Substitutions in a minibinder against POP5

The target is the ribonuclease P/MRP protein subunit POP5 from Puccinia graminis f. sp. tritici.

Target sequence: MVRFKNRYLLIQLIYGPHESSTIGSNHQSGPSGTKQVNEKSLIDLIRQSIQLNFGDLGAGEAGADLTVKYYSPTTSNLILRCKRDQVTKVRASLLFINQINPQTPVIFNGIHVSGTIRKTQSFLIEFDRQQILSFD

Starting binder sequence: MSKKKREELIRRIFKEQIETFKALREEIRELPKKSKDEKESERIKENFIENFEKHIKVVKAFVGDPEEAESIFKDFEEVIEERIE

Here is the predicted structure of the unmutated complex.
């Protein structure tokens, strides 16, 4: 039975307020250390976290089918695809990523999990609209 | 975002993280039954503790207020005090 083979995780990257004493603190683009954040660096970072937390076996099981389906540097929204039975390990591994680089704290905030990319994309559109309104 | 709205968002995020840590604890409890490698199981448990402690430091950085950080930290302490069996 191949139903529920994959899950789509909608994630928002929330960068920490710890920028005050870092190099270039006068809004040197507080996210300037994030300009190198892309799909490749994110997937590598996540796979490294899976291996650190769950060993070589866990990395093989969860990391092999882990795919970035969408990443927007502008909104910092990320959609991951993983196997249904690996969702917990992937979500836990995301929580343990506490910095995007040595100077930039981050939270990988899990917003939504669904069985189809279509539902995830619909949720993302609505989530982005609410984010714009809350920015003031 | 107002300071109050940001604090409420952060609290909700970490409350959901507590539920994820509990699920992770259950996954780790099942690992010895599959592997029988005691060294691997112990290493995974040690990594879980270390990473949880690092995560607490991140929580403190995101909150900024020491007293509010302590309240959130108390919820995470409950996860630590429940041993990985």
């Amino acid at each position: 039975m191949v139903r529920f083979k994959n899950r789509y995780l909608l994630i928002q990257l929330i960068y920490g307020p710890h920028e005050s004493s870092t190099i270039g603190s006068n809004h040197q683009s507080g996210p300037s250390g994030t300009k190198q954040v892309n799909e490749k660096s994110l997937i590598d970072l996540i796979r490294q976290s899976i291996q650190l937390n769950f060993g070589d076996l866990g990395a093989g099981e969860a990391g092999a089918d882990l795919t970035v389906k969408y990443y927007s540097p502008t909104t910092s929204n990320l959609i991951l695809r993983c196997k249904r039975d690996q969702v917990t390990k992937v979500r836990a591994s995301l929580l343990f990523i506490n910095q995007i680089n040595p100077q930039t704290p981050v939270i990988f905030n899990g917003i939504h999990v669904s069985g189809t990319i279509r539902k995830t994309q619909s949720f993302l559109i609505e989530f982005d609209r609410q984010q714009i309104l809350s920015f003031d | 975002m107002s300071k109050k709205k940001r604090e409420e968002l952060i609290r909700r995020i970490f409350k959901e993280q507590i539920e994820t840590f509990k699920a992770l604890r259950e996954e780790i409890r099942e690992l010895p039954k599959k592997s029988k490698d005691e060294k691997e199981s112990e290493r995974i448990k040690e990594n879980f503790i270390e990473n949880f402690e690092k995560h607490i430091k991140v929580v403190k950085a995101f909150v900024g207020d020491p007293e509010e950080a302590e309240s959130i930290f108390k919820d995470f302490e409950e996860v630590i005090e429940e041993r990985i069996e």

All structures and binding effects described here are computed predictions, not measurements.

1. Binding-wise, the E16N+Q17N+H55K mutant is predicted to be essentially unchanged. On the binder's first helix, N16 hydrogen-bonds to target N109 and the G110 backbone, while N17 still rests against target L95. On the second helix, K55 keeps the histidine's bonds to the target's L95 backbone and N98, and also reaches the I97 backbone. The added bonds bring no net benefit, and the starting design remains the baseline.

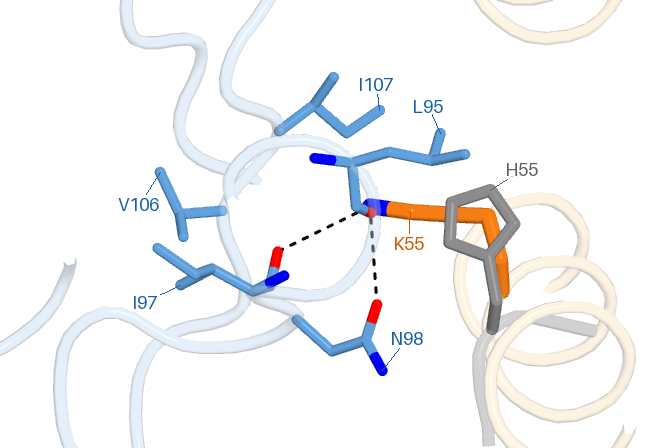
H55K beside target L95, I97 and N98, with the old side chain gray, the new one orange and target residues blue. The close-ups each come from a single predicted structure, whose polar contacts are dashed; the description keeps to bonds found in a majority of the models.

2. With R6Q+L24V+N47K, the modelled binder grips the target about the same. Shortening binder L24 to valine keeps contact with target A92 but gives up F54 and F96. Binder K47 leans on target L52 instead of bonding to its backbone, and Q6 loses a faint contact with target P17. These losses appear tolerable together, but the baseline stays.

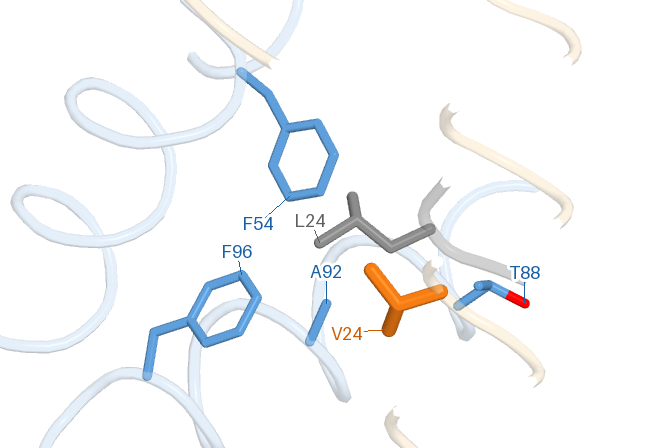
L24V with target F54, T88, A92 and F96.

3. With K54R+H55K+A61Y, the binder is expected to bind more tightly, and this mutant becomes the baseline. All three substitutions lie on the second helix. Where alanine only grazed target P17, Y61 spreads its ring over target G16, H18 and P105. K55 retains the hydrogen bonds at its position and lies along target L95, while R54 remains at the fringe of target N98. The added aromatic surface is a plausible cause, although it is not isolated.

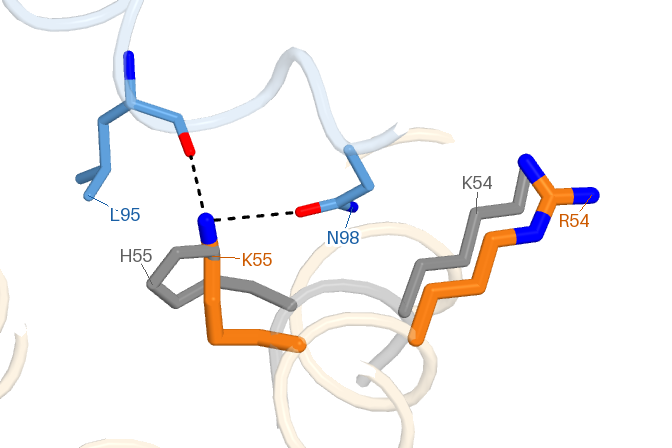
H55K and K54R with target L95 and N98.

4. The Q17A+E30K+F48Y mutant is predicted to bind less well and is set aside. Binder A17 and Y48 keep their predecessors' contacts with target L95 and F96, respectively, and position 30 stays clear of the target. However, the binder shifts as a whole: its E16 gains a salt bridge to target R91, but its R6, I13 and L24 lose contact with target Y15, N109 and A92. Which substitution causes the movement is unclear.

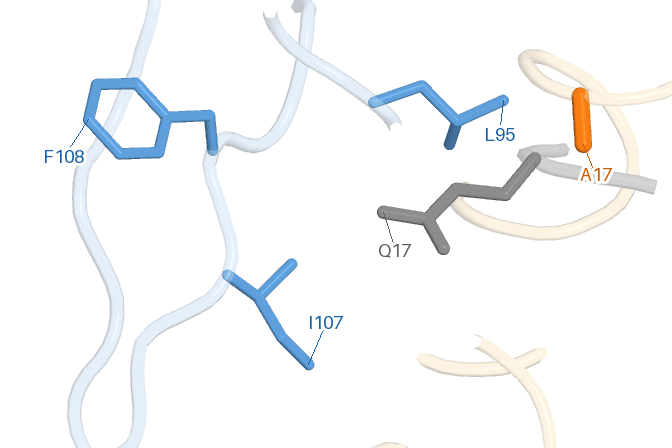
Q17A with target L95, I107 and F108.

5. With K5E+F21W+K55E, the binder's predicted grip weakens, so the baseline stands. Binder E55 loses the lysine's hydrogen bonds to the target's L95 backbone and N98. This may account for the decline, since a carboxylate cannot donate a hydrogen bond to a backbone carbonyl. Binder W21 only brushes target F96 despite its bulk, and E5 drops a marginal contact with target S134.

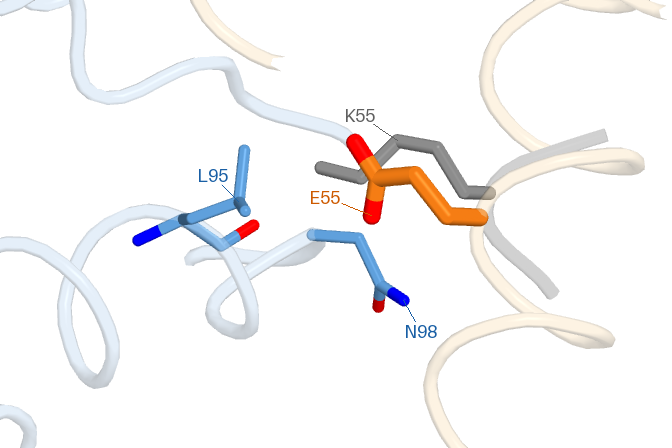
K55E with target L95 and N98.

6. With N51R alone, the binder is expected to bind less tightly, and the substitution is not kept. Asparagine at this second-helix position hydrogen-bonds to target N53 and touches F96. Arginine gives up the N53 bond, reaching instead to target S49, L52 and the F96 backbone. In this setting, the wider reach may not repay the lost bond and the cost of ordering a long side chain.

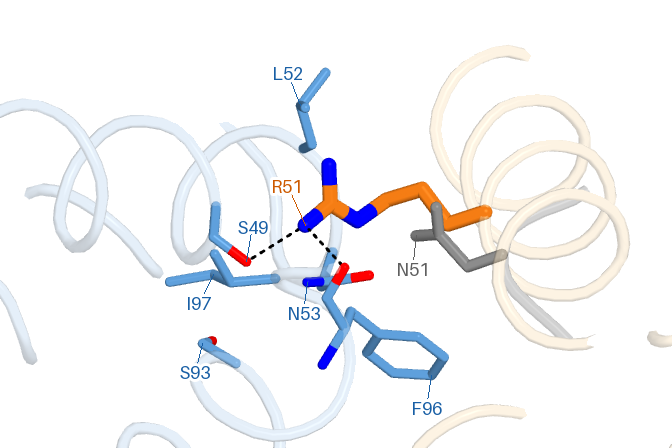
N51R with target S49, L52, N53 and F96.

7. In predicted binding, the I13T+E16N+F48Y mutant is level with the baseline, which is retained. Binder T13 adds a hydrogen bond to its existing partner, target N109, and touches target I14 and I107. N16 again bonds to target N109 and the G110 backbone, and Y48 stays against target F96. As in mutant 1, extra polar contacts here yield no net gain, perhaps because they merely replace bonds to water.

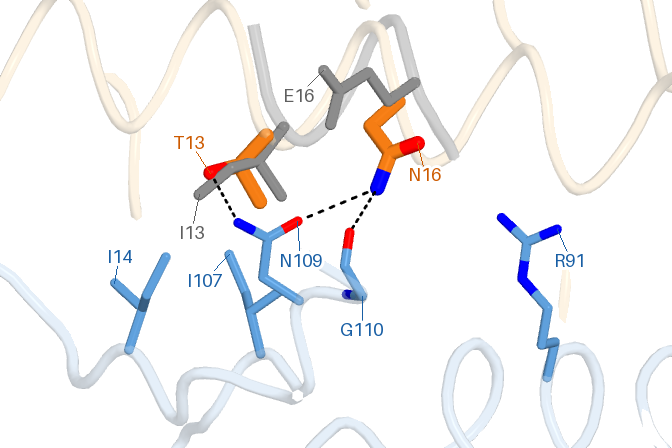
I13T and E16N with target I14, I107, N109 and G110.

8. With M1K+L9K+Q17H, the modelled binder holds the target less firmly, and the mutant is dropped. The binder's terminal methionine lay against target F135, a contact that lysine does not keep. K9 trades a slight hydrophobic contact with target I14 for a hydrogen bond to target Q12, while H17 stays beside target L95. Placing charges near nonpolar surface may be responsible.

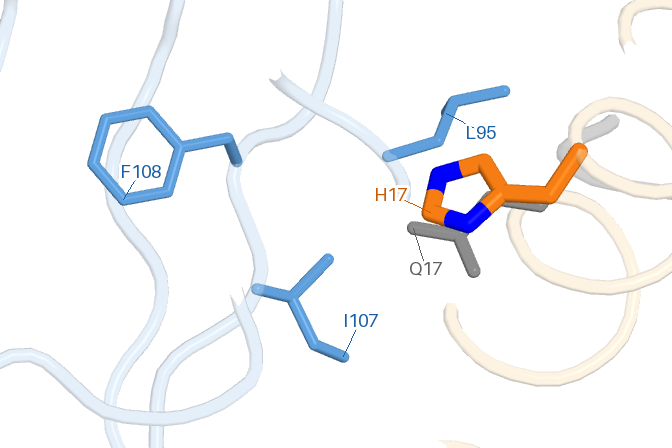
Q17H with target L95, I107 and F108.

9. With R6W+N51R+V58Q, tighter binding is expected, and all three substitutions enter the baseline. Binder W6 exchanges a hydrogen bond to the target's Y15 backbone for a broad nonpolar contact with I14, G16 and P17. Q58 keeps valine's contact with target N98 and adds a bond to the V106 backbone, while R51 engages target F96 and its backbone. Because N51R was unfavorable alone, the gain probably comes from the other substitutions or from the combination.

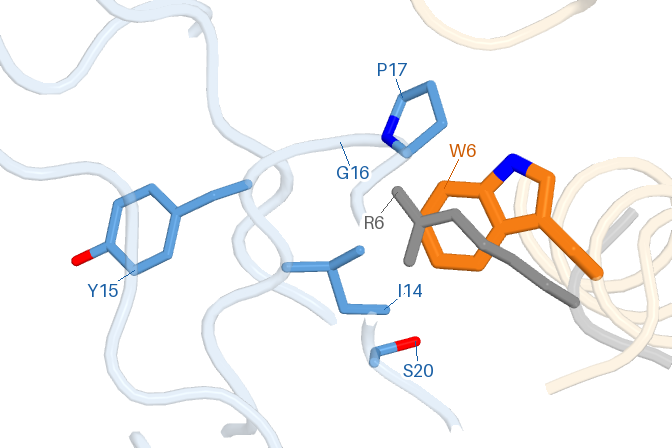
R6W with target I14, Y15, G16 and P17.

10. Binding of the L24Y+F48W+R51M mutant is computed to be about the same, leaving the baseline in place. Binder Y24 keeps target A92 and exchanges T88 for F54, whereas W48 loses contact with target F96. M51 still covers F96 but cannot donate a bond to its backbone. That bond thus seems dispensable, unless the tyrosine compensates for it.

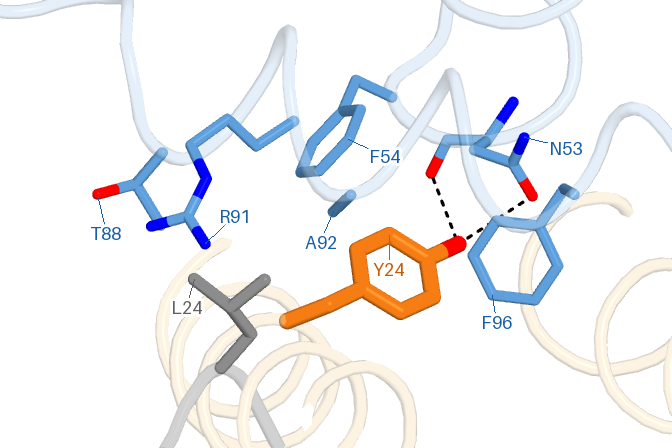
L24Y with target F54, T88, A92 and F96.

11. With I28V+N47D+Q58N, the binder is predicted to grip less well, and the baseline is kept. Each substitution removes an interaction. Binder V28 no longer reaches target F54, and D47, lacking the amide donor, loses the bond to the target's L52 backbone. N58, a methylene shorter than glutamine, misses the target's V106 backbone and only skims N98. Both reach and donor chemistry may matter, but their shares cannot be separated.

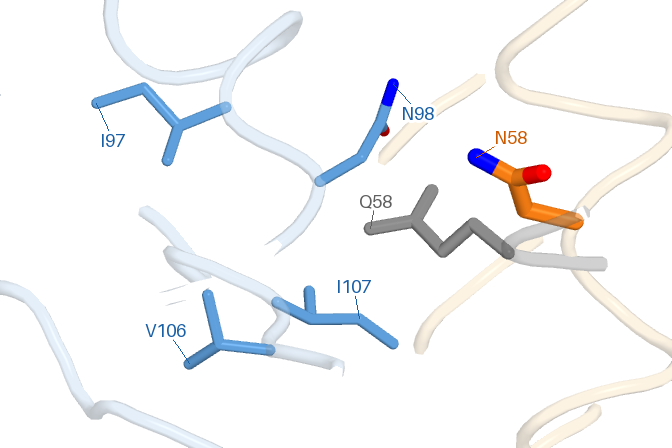
Q58N with target I97, N98, V106 and I107.

12. With Q17K+R51Q+R54H, the binder is expected to bind far less tightly, and the mutant is discarded. Binder K17 lies against target L95, H54 stays against target N98, and Q51 exchanges the F96 backbone bond for one to N98. Elsewhere, binder I28 and Y61 lose target F54 and P17, respectively. These modest changes do not readily explain so large a decline.

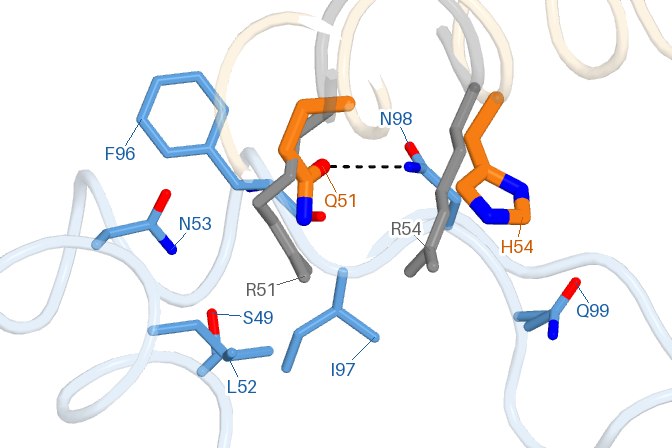
R51Q and R54H with target F96, I97 and N98.

13. Binding-wise, the T20V mutant is predicted to be unchanged, and it is not adopted. Valine resembles threonine in shape and meets target L95 from the first helix in the same way. Replacing the hydroxyl with a methyl group appears to offer little here.

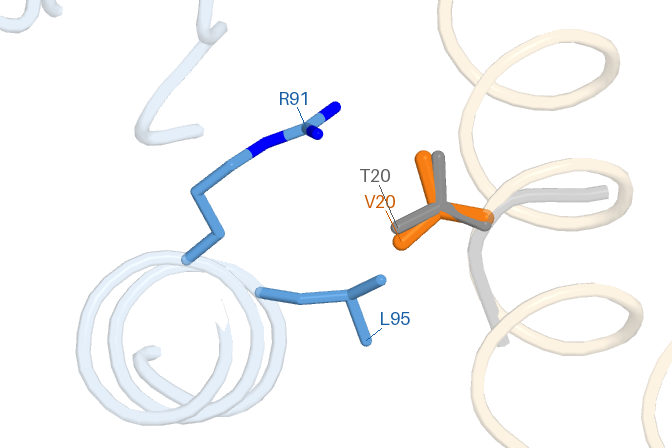
T20V with target R91 and L95.

14. With F21L alone, the modelled binder grips the target far better, making this mutant the baseline. Leucine meets the same target residues as phenylalanine, L95 and F96, but the second helix's contacts change. Binder E50 and R54 now reach target L52, and R54 bonds to the F96 backbone, while binder E40, I44 and F48 lose target D56, G55 and F96. The smaller side chain may let the helices seat more favorably around this hydrophobic patch.

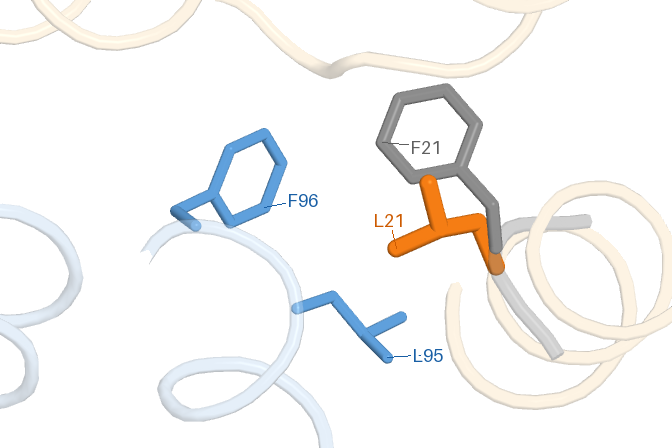
F21L with target L95 and F96.

15. With I13V+R54H+I84S, weaker binding is expected, so the baseline holds. Binder H54 loses arginine's contacts with target L52 and the F96 backbone and scarcely reaches N98. Near the binder's C terminus, S84 gives up isoleucine's contact with target N53 and F54. V13 keeps target N109 and adds I107, which makes the other two substitutions the likelier causes.

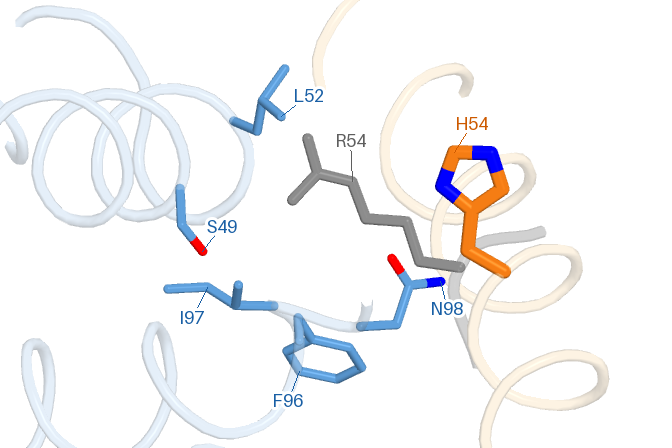
R54H with target L52, F96 and N98.

16. Applied to the baseline that now carries L21, T20V is predicted to impair binding and is not kept. Valine sits closer against target R91 and L95 than threonine does, but binder E27 loses its hydrogen bond to target T88, and binder K55 moves from target F96 to L95. A closer local fit may be disturbing other contacts. Comparison with mutant 13 suggests that the effect depends on the surrounding sequence.

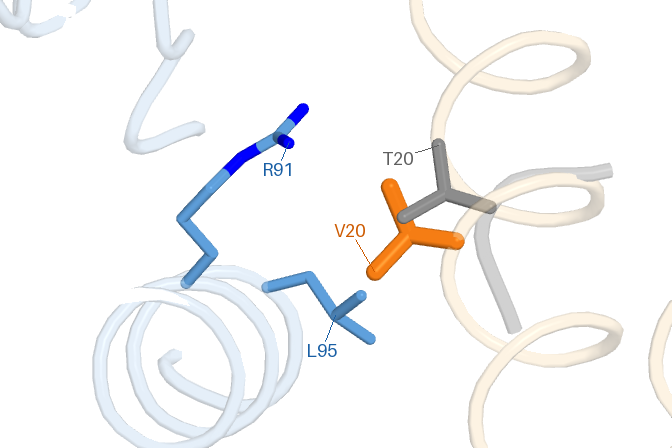
T20V with target R91 and L95.

The best design overall is mutant 14, which carries R6W+F21L+N51R+K54R+H55K+V58Q+A61Y. It is predicted to bind far better than the starting design, and its interface is modelled with confidence.

Final binder sequence: MSKKKWEELIRRIFKEQIETLKALREEIRELPKKSKDEKESERIKENFIERFERKIKQVKYFVGDPEEAESIFKDFEEVIEERIE

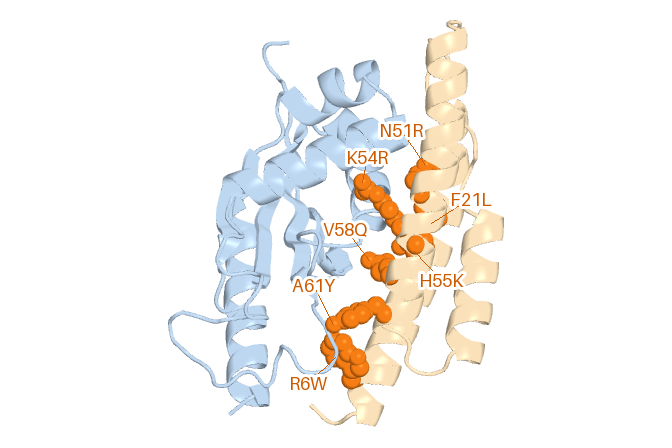
The final complex, with the target pale blue, the binder pale orange and side chains that differ from the start as orange spheres.

The predictions favor a binder that covers two largely nonpolar regions of POP5. At target L95 and F96, binder position 21 does best with leucine rather than an aromatic ring, the only gain traced to a single substitution. Binder L24, I28 and I84 extend this cover to target A92 and F54. Around target I14 to P17 and P105 to I107, the favored designs place aromatic side chains at binder positions 6, 14, 61 and 62.

Between these regions, the predictions favor hydrogen-bond donors that reach the target backbone: binder N47 to L52, R54 to F96, K55 to L95, and Q58 to I97 and V106. Arginine at binder position 51 is retained but shows no benefit on its own, and additional polar contacts near target N109 bring no evident gain. Valine at binder position 20 is best avoided alongside L21. The other changes to avoid are inferred from combined substitutions: acidic residues at binder positions 47 and 55, shorter side chains at 28, 54, 58 and 84, and lysines in place of the nonpolar residues at 1 and 9.